# Side-chain requirements of a minibinder against a PAS domain protein

## The starting design and its site

The starting design is an 85-residue minibinder that lays its third helix across a PAS domain-containing protein from Alphaproteobacteria. All structures and binding effects described here are computed, and none is an experimental measurement.

Target sequence: MMMNLRTPDLWVGMDAELRCEDPALFQLLDYWNDKRGGREMPARADIDPQELRRHLGNLILIDIEHEPTRLRYRLIGTRITGLMGRDSTGKYYDEIYEPELLASIYRSFEWIFANRRPLRTHGEAFYPDRNFYSYETLNLPLSSDGVVIDMVLGGLYFHPRTPPG

Starting binder sequence: GLSKALRKAFWDKQKAVIEAHGGEMDAAQLQNVLDEVREEFPGEISEEDFEDLEDKLSVAHFDAVLYKEMDKYLPIAEEILAEFA

The predicted pose of the binder on its target:
């Protein structure tokens, strides 16, 4: 087997321009925009899982705690858990990620909290199946009261890649 | 339709998972229950019906998790299975 010499980034790329590569992420963004109408973001009550059924395996529900910031997996779609080779549902990000990656993830979420807008993140990694993937996540903030962001609906899509060089 | 034994197996397996995990069940656990019941009752569910059942249960489960209503999930799941009877 030819070894890929490129290791996963210790940080996620941030893309405020929302230049999603996967058509499914454009559909999720359009859905989120439709549900919020003129508000900054939708509430959880605005989200209808039936309307998202073809995306469910690629969705993540993330509980948000503030002061201090903590991120917890409430639900992880089965295509994602299949890729990762484990299901981290119920776990906090600070329990499972290396400090450098965790800091990068926090930076992206703090941006979302400050700007109150969706954010695309992206990266490349080897996964347990020994394949090299590019991935992208569209993180869509939700607020039950219109003030506090208490959940993020994430869509994570990934594509096999030939490692560079 | 789906037999009483199959529907009871779904109920019992899901209930066991939920009880073992503090009233919760994740998406991978639901998928595992679906796969196990299909294997235990070979030939009872067509591939097409199984895919439809997977979709409907996944939606109901996601909804219950999203709204923190897992305590109401099992009766809803049973109603979905009854549609195949």
């Amino acid at each position: 087997m030819m070894m890929n010499l490129r290791t996963p980034d210790l940080w996620v790329g941030m893309d405020a321009e929302l230049r999603c590569e996967d058509p499914a992420l454009f559909q999720l963004l359009d859905y989120w925009n439709d549900k919020r109408g003129g508000r900054e973001m939708p509430a959880r009550a605005d989200i209808d899982p039936q309307e998202l059924r073809r995306h469910l395996g690629n969705l993540i529900l993330i509980d948000i705690e503030h002061e201090p910031t903590r991120l917890r997996y409430r639900l992880i779609g089965t295509r994602i858990t299949g890729l990762m080779g484990r299901d981290s549902t119920g776990k906090y990000y600070d329990e499972i990620y290396e400090p450098e990656l965790l800091a990068s993830i926090y930076r992206s979420f703090e941006w979302i909290f400050a700007n109150r807008r969706p954010l695309r993140t992206h990266g490349e990694a080897f996964y347990p199946d020994r394949n090299f993937y590019s991935y992208e996540t569209l993180n869509l903030p939700l607020s039950s009261d219109g003030v506090v962001i208490d959940m993020v609906l994430g869509g994570l899509y990934f594509h096999p890649r030939t490692p560079p060089g | 339709g789906l037999s009483k034994a199959l529907r009871k197996a779904f109920w019992d397996k899901q209930k066991a998972v939920i009880e073992a995990h503090g009233g919760e069940m994740d998406a991978a656990q639901l998928q595992n229950v679906l796969d196990e019941v299909r294997e235990e009752f070979p030939g009872e569910i067509s591939e097409e019906d199984f895919e439809d059942l997977e979709d409907k249960l996944s939606v109901a489960h996601f909804d219950a998790v999203l709204y923190k209503e897992m305590d109401k999930y099992l009766p809803i799941a049973e109603e979905i299975l009854a549609e195949f009877a």

On the binder's third helix, Val59 rests against target Pro49, Gln50 and Arg53, while Phe62 meets a nonpolar patch of target Pro49, Leu56, Leu59, Leu61 and Leu75. One turn later, Leu66 sits among target Arg44, Ile47, Pro49, Leu61 and Met151. Binder Asp63 touches Pro49, and binder Val65 lies against target Arg74 and Leu75, with a backbone hydrogen bond to the arginine. Binder Tyr67 hydrogen bonds to the target backbone at Arg44, Ala45 and Ile47.

Just beyond the helix, binder Lys68 lies near the like charges of target Arg44 and Arg74. Elsewhere, the binder's loop residue Asp26 touches target Thr89 close to target Asp87, which also contacts binder Ala28.

## The third helix and the edges of the site

The first mutant carries leucine in place of Asp26 and glutamine in place of Val59. The thing to know about this pair is that it greatly weakens the predicted interaction. No reliable binding pose emerges, so the new contacts are unknown. Glutamine may be too long and polar for valine's seat against target Pro49, but leucine beside the charged target Asp87 could equally be responsible. The starting design remains the current lead.

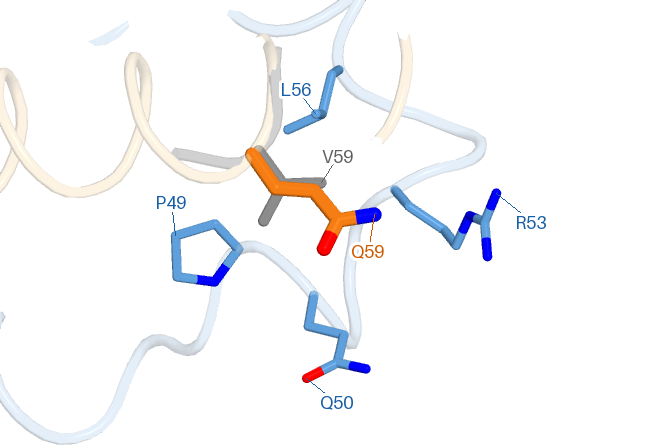
Glutamine in place of Val59, with the old side chain gray, the new one orange, and target Pro49, Gln50, Arg53 and Leu56 blue. Throughout, dashed lines are the polar contacts of just the one model drawn; the discussion ignores those that don't recur across predictions.

The next mutant has phenylalanine in place of Asp26 and asparagine in place of Val59. For predicted binding, the combination is highly detrimental, and it is set aside. Again the binder cannot be placed with confidence. Both mutants make position 26 hydrophobic and position 59 polar, so they argue against that pattern without showing which half is at fault.

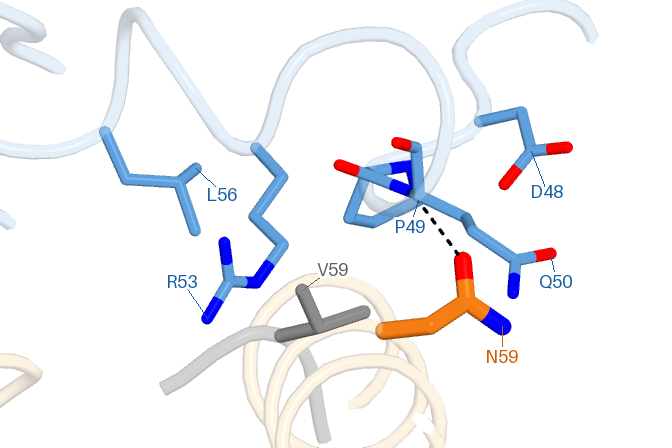
Asparagine in place of Val59, beside target Asp48, Pro49, Gln50, Arg53 and Leu56.

With serine in place of Gln31 and tyrosine in place of Val65, the binder is expected to fall far short of the current lead. Gln31, on the second helix, only grazes target Thr78, whereas Val65 lies directly on the target strand bearing Arg74 and Leu75. A bulky ring might push the helix off that strand, although the mutant has no dependable pose to confirm this.

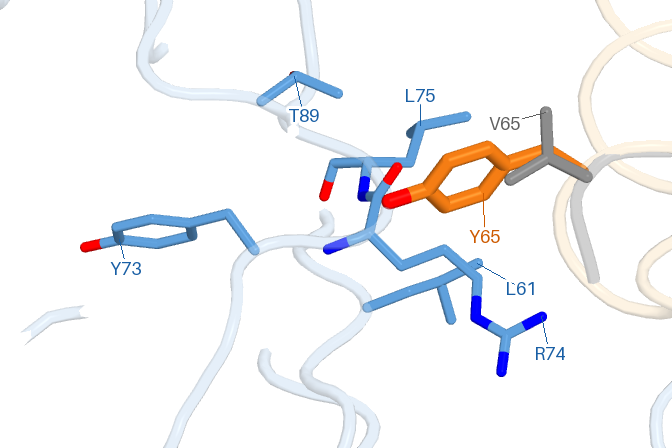
Tyrosine in place of Val65, laid onto the earlier design's pose near target Leu61, Tyr73, Arg74, Leu75 and Thr89.

Per the model, phenylalanine in place of Leu66 probably lowers affinity for the target. Leucine fits among target Ile47, Pro49, Leu61 and Met151, while the mutant's placement is uncertain. Because this lone edit preserves hydrophobicity, the loss suggests that the pocket also selects for size and shape.

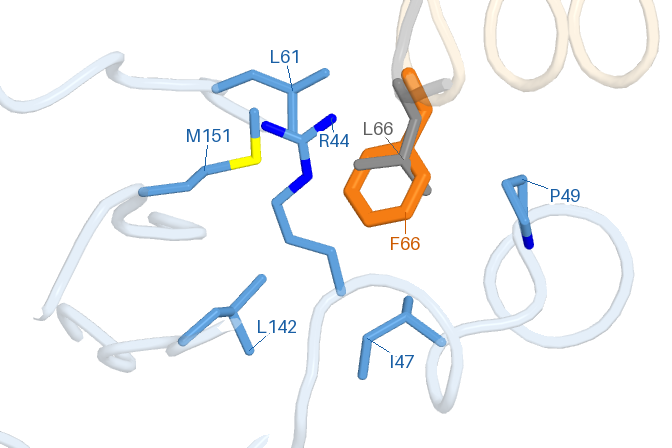
Phenylalanine in place of Leu66, among target Arg44, Ile47, Pro49, Leu61, Leu142 and Met151.

## The rim at target Pro49 and Arg44

Glutamate in place of both Ala27 and Asp63 leaves the modelled interaction essentially alone, and neither edit is kept. Binder Glu27 reaches target Leu75, where alanine only brushes nearby residues, and Glu63 preserves both the negative charge and the contact with target Pro49. Binder Leu66 gains a backbone hydrogen bond to target Arg44, while binder Lys68 settles against that arginine and forms a salt bridge with the target's own Asp63. Perhaps offsetting this, binder Ala28 leaves target Asp87, and Tyr67 loses its bonds to the target backbone at Arg44 and Ala45.

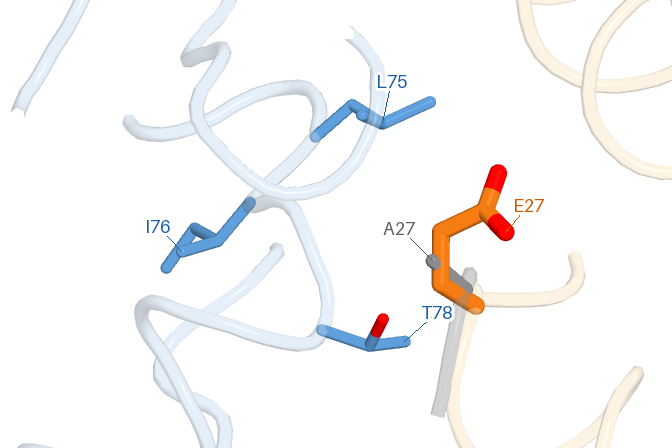
Glutamate in place of Ala27, near target Leu75, Ile76 and Thr78.

For computed binding, valine in place of the binder's Asp63 together with glutamate in place of Lys68 is severely detrimental. An acid near target Arg44 and Arg74 looks complementary, yet no convincing complex forms, and the original contacts do not explain why. Valine's modest helix propensity is one possible factor.

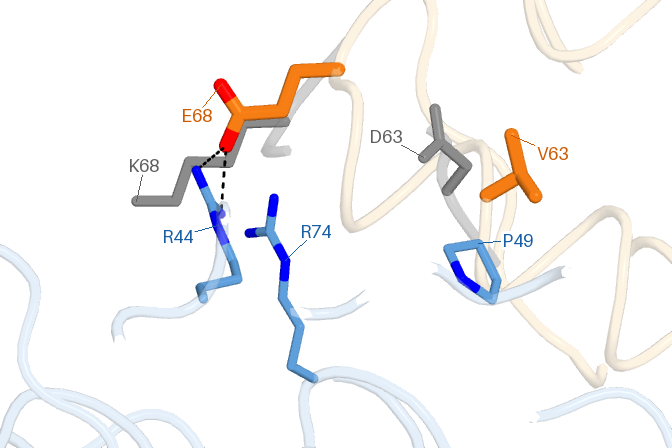
Glutamate in place of Lys68 and valine in place of Asp63, with target Arg44, Pro49 and Arg74.

With only serine in place of Asp63, the binder is predicted to outbind the current lead by a wide margin. Serine still touches target Pro49. Binder Leu66, Tyr67 and Lys68 gain and lose the same contacts as in the Glu63 mutant, so that rearrangement alone is unlikely to explain the improvement. A plausible reading is that a small, uncharged side chain suits this rim, where a carboxylate would be costly to strip of water. This mutant becomes the current lead, and Ser63 is carried forward.

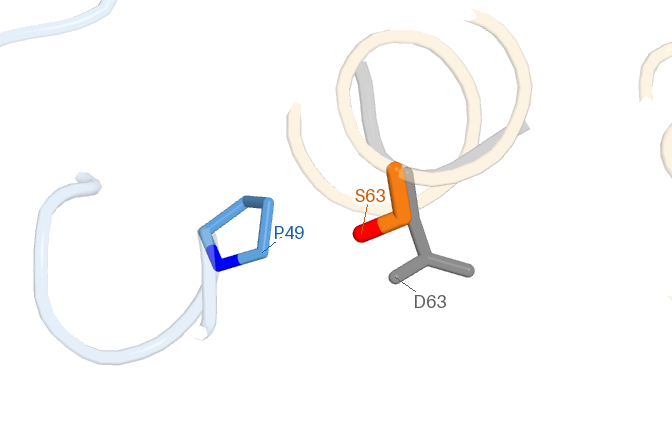
Serine in place of the binder's Asp63, against target Pro49.

## The nonpolar surface around target Leu61

According to the model, leucine in place of Gln14 with glutamine in place of Leu66 probably lowers affinity sharply. Position 14, on the binder's first helix, makes no lasting target contact in either form. Gln66 hydrogen bonds to the target backbone at Arg44 and Ile47, and through its own backbone to Arg74, but gives up leucine's packing against Ile47, Pro49 and Leu61. The Lys68 salt bridge also disappears. The new polar bonds apparently cannot repay the lost nonpolar contact.

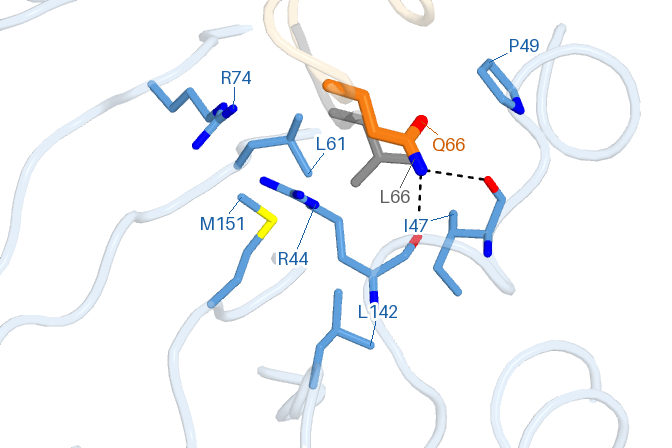
Glutamine in place of Leu66, among target residues including Arg44, Ile47, Pro49, Leu61 and Arg74.

The main point about aspartate in place of Leu66 is that it drastically weakens the predicted interaction. Leucine's contacts give way to an unresolved pose. Since the edit stands alone, position 66 accounts for the loss, most likely because a short, charged side chain fills a nonpolar pocket poorly and is expensive to bury.

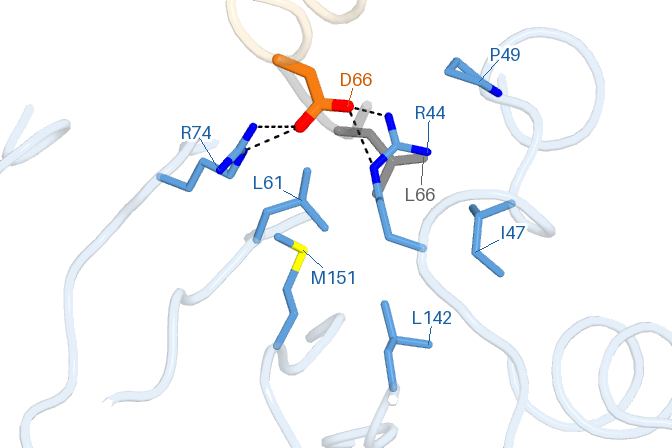
Aspartate in place of Leu66, with target residues including Arg44, Ile47, Pro49, Leu61 and Met151.

For modelled binding, leucine in place of Phe62 is strongly detrimental. The smaller residue still meets target Pro49 and Leu56 but no longer reaches Leu59, Leu61 or Leu75, and binder Lys68 slips off target Arg44. The aromatic ring seems to supply the breadth needed to span the target's helical and strand surfaces at once.

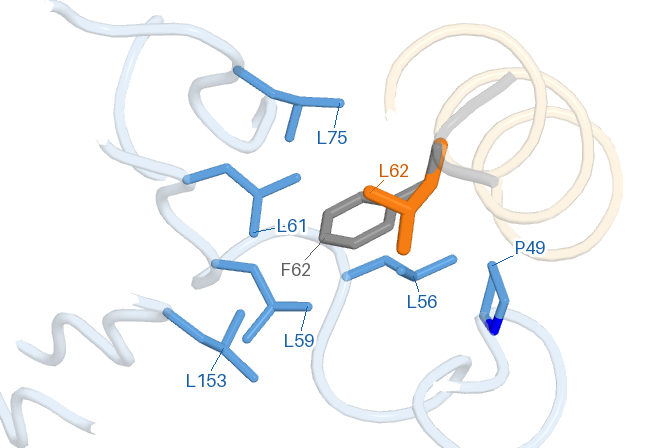
Leucine in place of Phe62, facing target Pro49, Leu56, Leu59, Leu61, Leu75 and Leu153.

As long as it carries glutamine in place of Phe62 and tyrosine in place of Leu66, the binder is expected to trail the current lead badly. Both original residues bear on target Pro49 and Leu61, and without them no trustworthy pose is found. Polarity at position 62 and bulk at position 66 may each contribute.

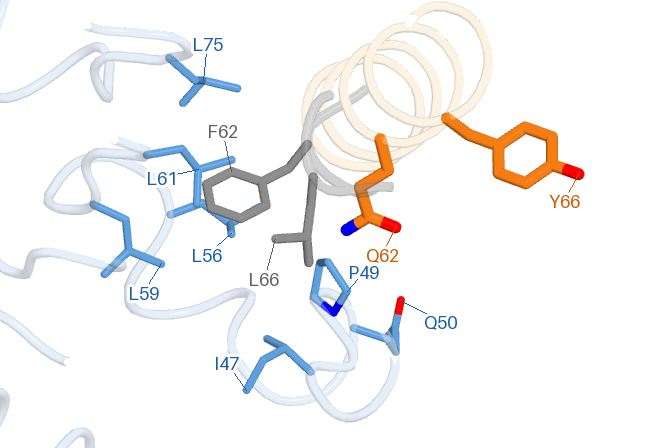
Tyrosine in place of Leu66 and glutamine in place of Phe62, laid onto the earlier design's pose near target Ile47, Pro49, Leu56, Leu61 and Leu75.

Per the model, threonine in place of Glu24 with valine in place of Phe62 probably reduces affinity a great deal. The binder loop loses the salt bridge from Glu24 to target Arg74, and Val62 keeps target Pro49, Leu56 and Leu75 but misses Leu59 and Leu61. The backbone bond of binder Leu66 and the salt bridge of Lys68 also go. The result fits a need for a large side chain at position 62, although the loop edit may share the blame.

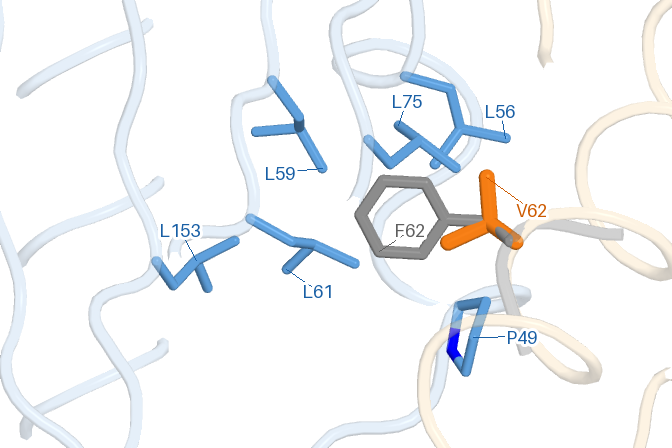
Valine in place of Phe62, facing target Pro49, Leu56, Leu59, Leu61, Leu75 and Leu153.

What matters about lysine in place of Leu66 with tryptophan in place of Tyr67 is that the computed interaction becomes much weaker. The bound arrangement is uncertain, but lysine would bring charge into leucine's pocket, and tryptophan lacks the hydroxyl with which tyrosine presumably bonds to the backbone of target Ile47. The Ser63 design remains the current lead.

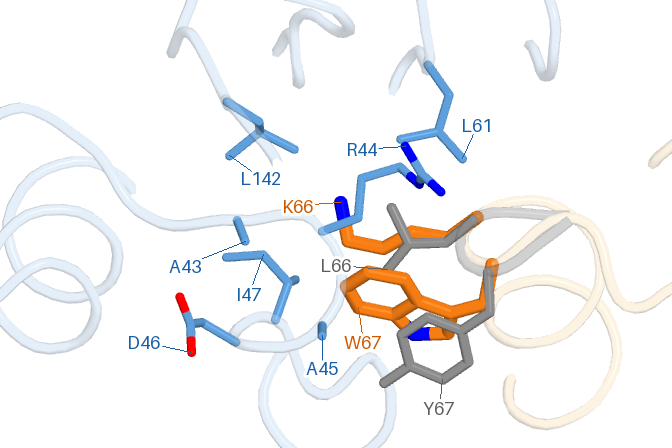
Lysine in place of Leu66 and tryptophan in place of Tyr67, laid onto the earlier design's pose near target Arg44, Ala45, Ile47 and Leu61.

## Across the site from target Arg53 to Asp87

For predicted binding, tyrosine in place of Trp11 with glutamate in place of Asp55 is beneficial. Asp55, on the binder's third helix, scarcely reaches target Arg53, whereas glutamate, longer by one methylene, lies against it and forms a salt bridge. Neither residue at position 11 has a persistent target contact. The new ion pair is therefore the likelier cause, though the edits are not tested separately. Both pass into the current lead.

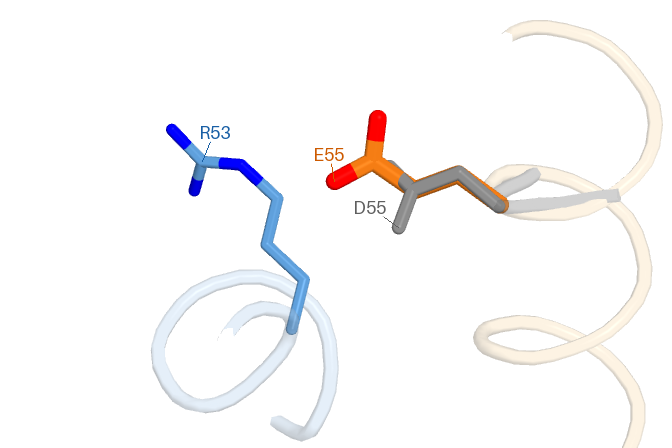
Glutamate in place of Asp55, beside target Arg53.

With isoleucine in place of Ser63 and alanine in place of Leu66, the binder is expected to underperform the current lead by a large margin, and neither edit is retained. No well-defined pose results. Alanine would leave much of the pocket by target Ile47 and Leu61 empty, and the branched isoleucine may crowd target Pro49.

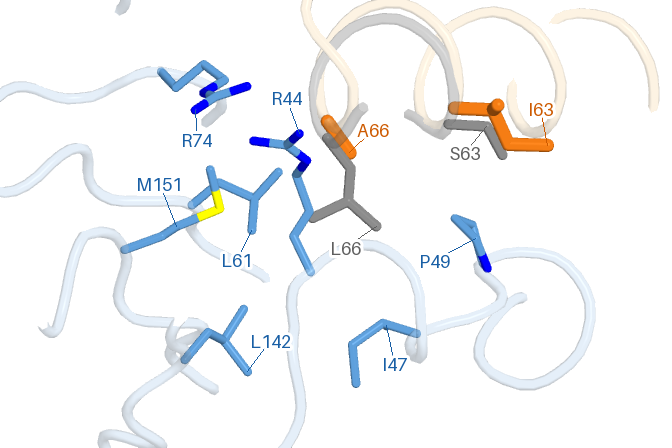
Alanine in place of Leu66 and isoleucine in place of Ser63, with target residues including Arg44, Ile47, Pro49 and Leu61.

By the model's estimate, threonine in place of Asp26 with glycine in place of Lys68 probably boosts affinity. Thr26 keeps the contact with target Thr89 and, where aspartate faces a like charge, touches and hydrogen bonds to target Asp87. Gly68 surrenders lysine's contact with target Arg44 and its salt bridge, and only skims Arg74. Binder Ala28 regains its contact with Asp87 and Val65 its backbone bond to Arg74, while Val65 and Tyr67 cease to rest on target Leu61 and Arg44, respectively. Relief of repulsion is a reasonable explanation, but glycine's flexibility could also help. Both edits are kept.

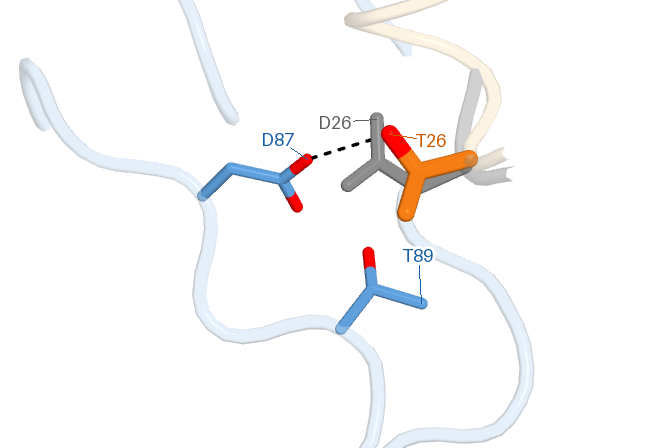
Threonine in place of Asp26, beside target Asp87 and Thr89.

## The interface as a whole

This last mutant is the best of the series. It differs from the start by Tyr11, Thr26, Glu55, Ser63 and Gly68, has a confidently modelled interface, and is predicted to bind far better than the starting design.

Final binder sequence: GLSKALRKAFYDKQKAVIEAHGGEMTAAQLQNVLDEVREEFPGEISEEDFEDLEEKLSVAHFSAVLYGEMDKYLPIAEEILAEFA

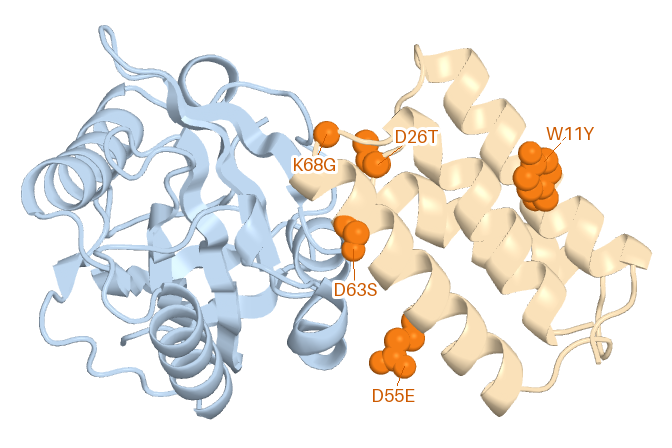
The whole final complex, with the target pale blue, the binder pale orange, and side chains that differ from the start as orange spheres.

The predictions favor a binder anchored by Phe62 and Leu66 on the nonpolar surface around target Pro49 and Leu61. Position 62 appears to need a broad aromatic ring, and position 66 a medium-sized aliphatic side chain. Single edits argue against shrinking the former and against enlarging or charging the latter. Val59, Val65 and the hydrogen-bonding Tyr67 are also best retained, although the evidence for them comes only from paired edits.

Around this core, the predictions favor a small, neutral serine at binder position 63, an acid long enough to reach target Arg53 at position 55, and a neutral hydrogen-bond donor facing target Asp87 at position 26. Only the serine is supported by an isolated edit. They disfavor burying charge in the core or exchanging its close nonpolar fit for additional hydrogen bonds.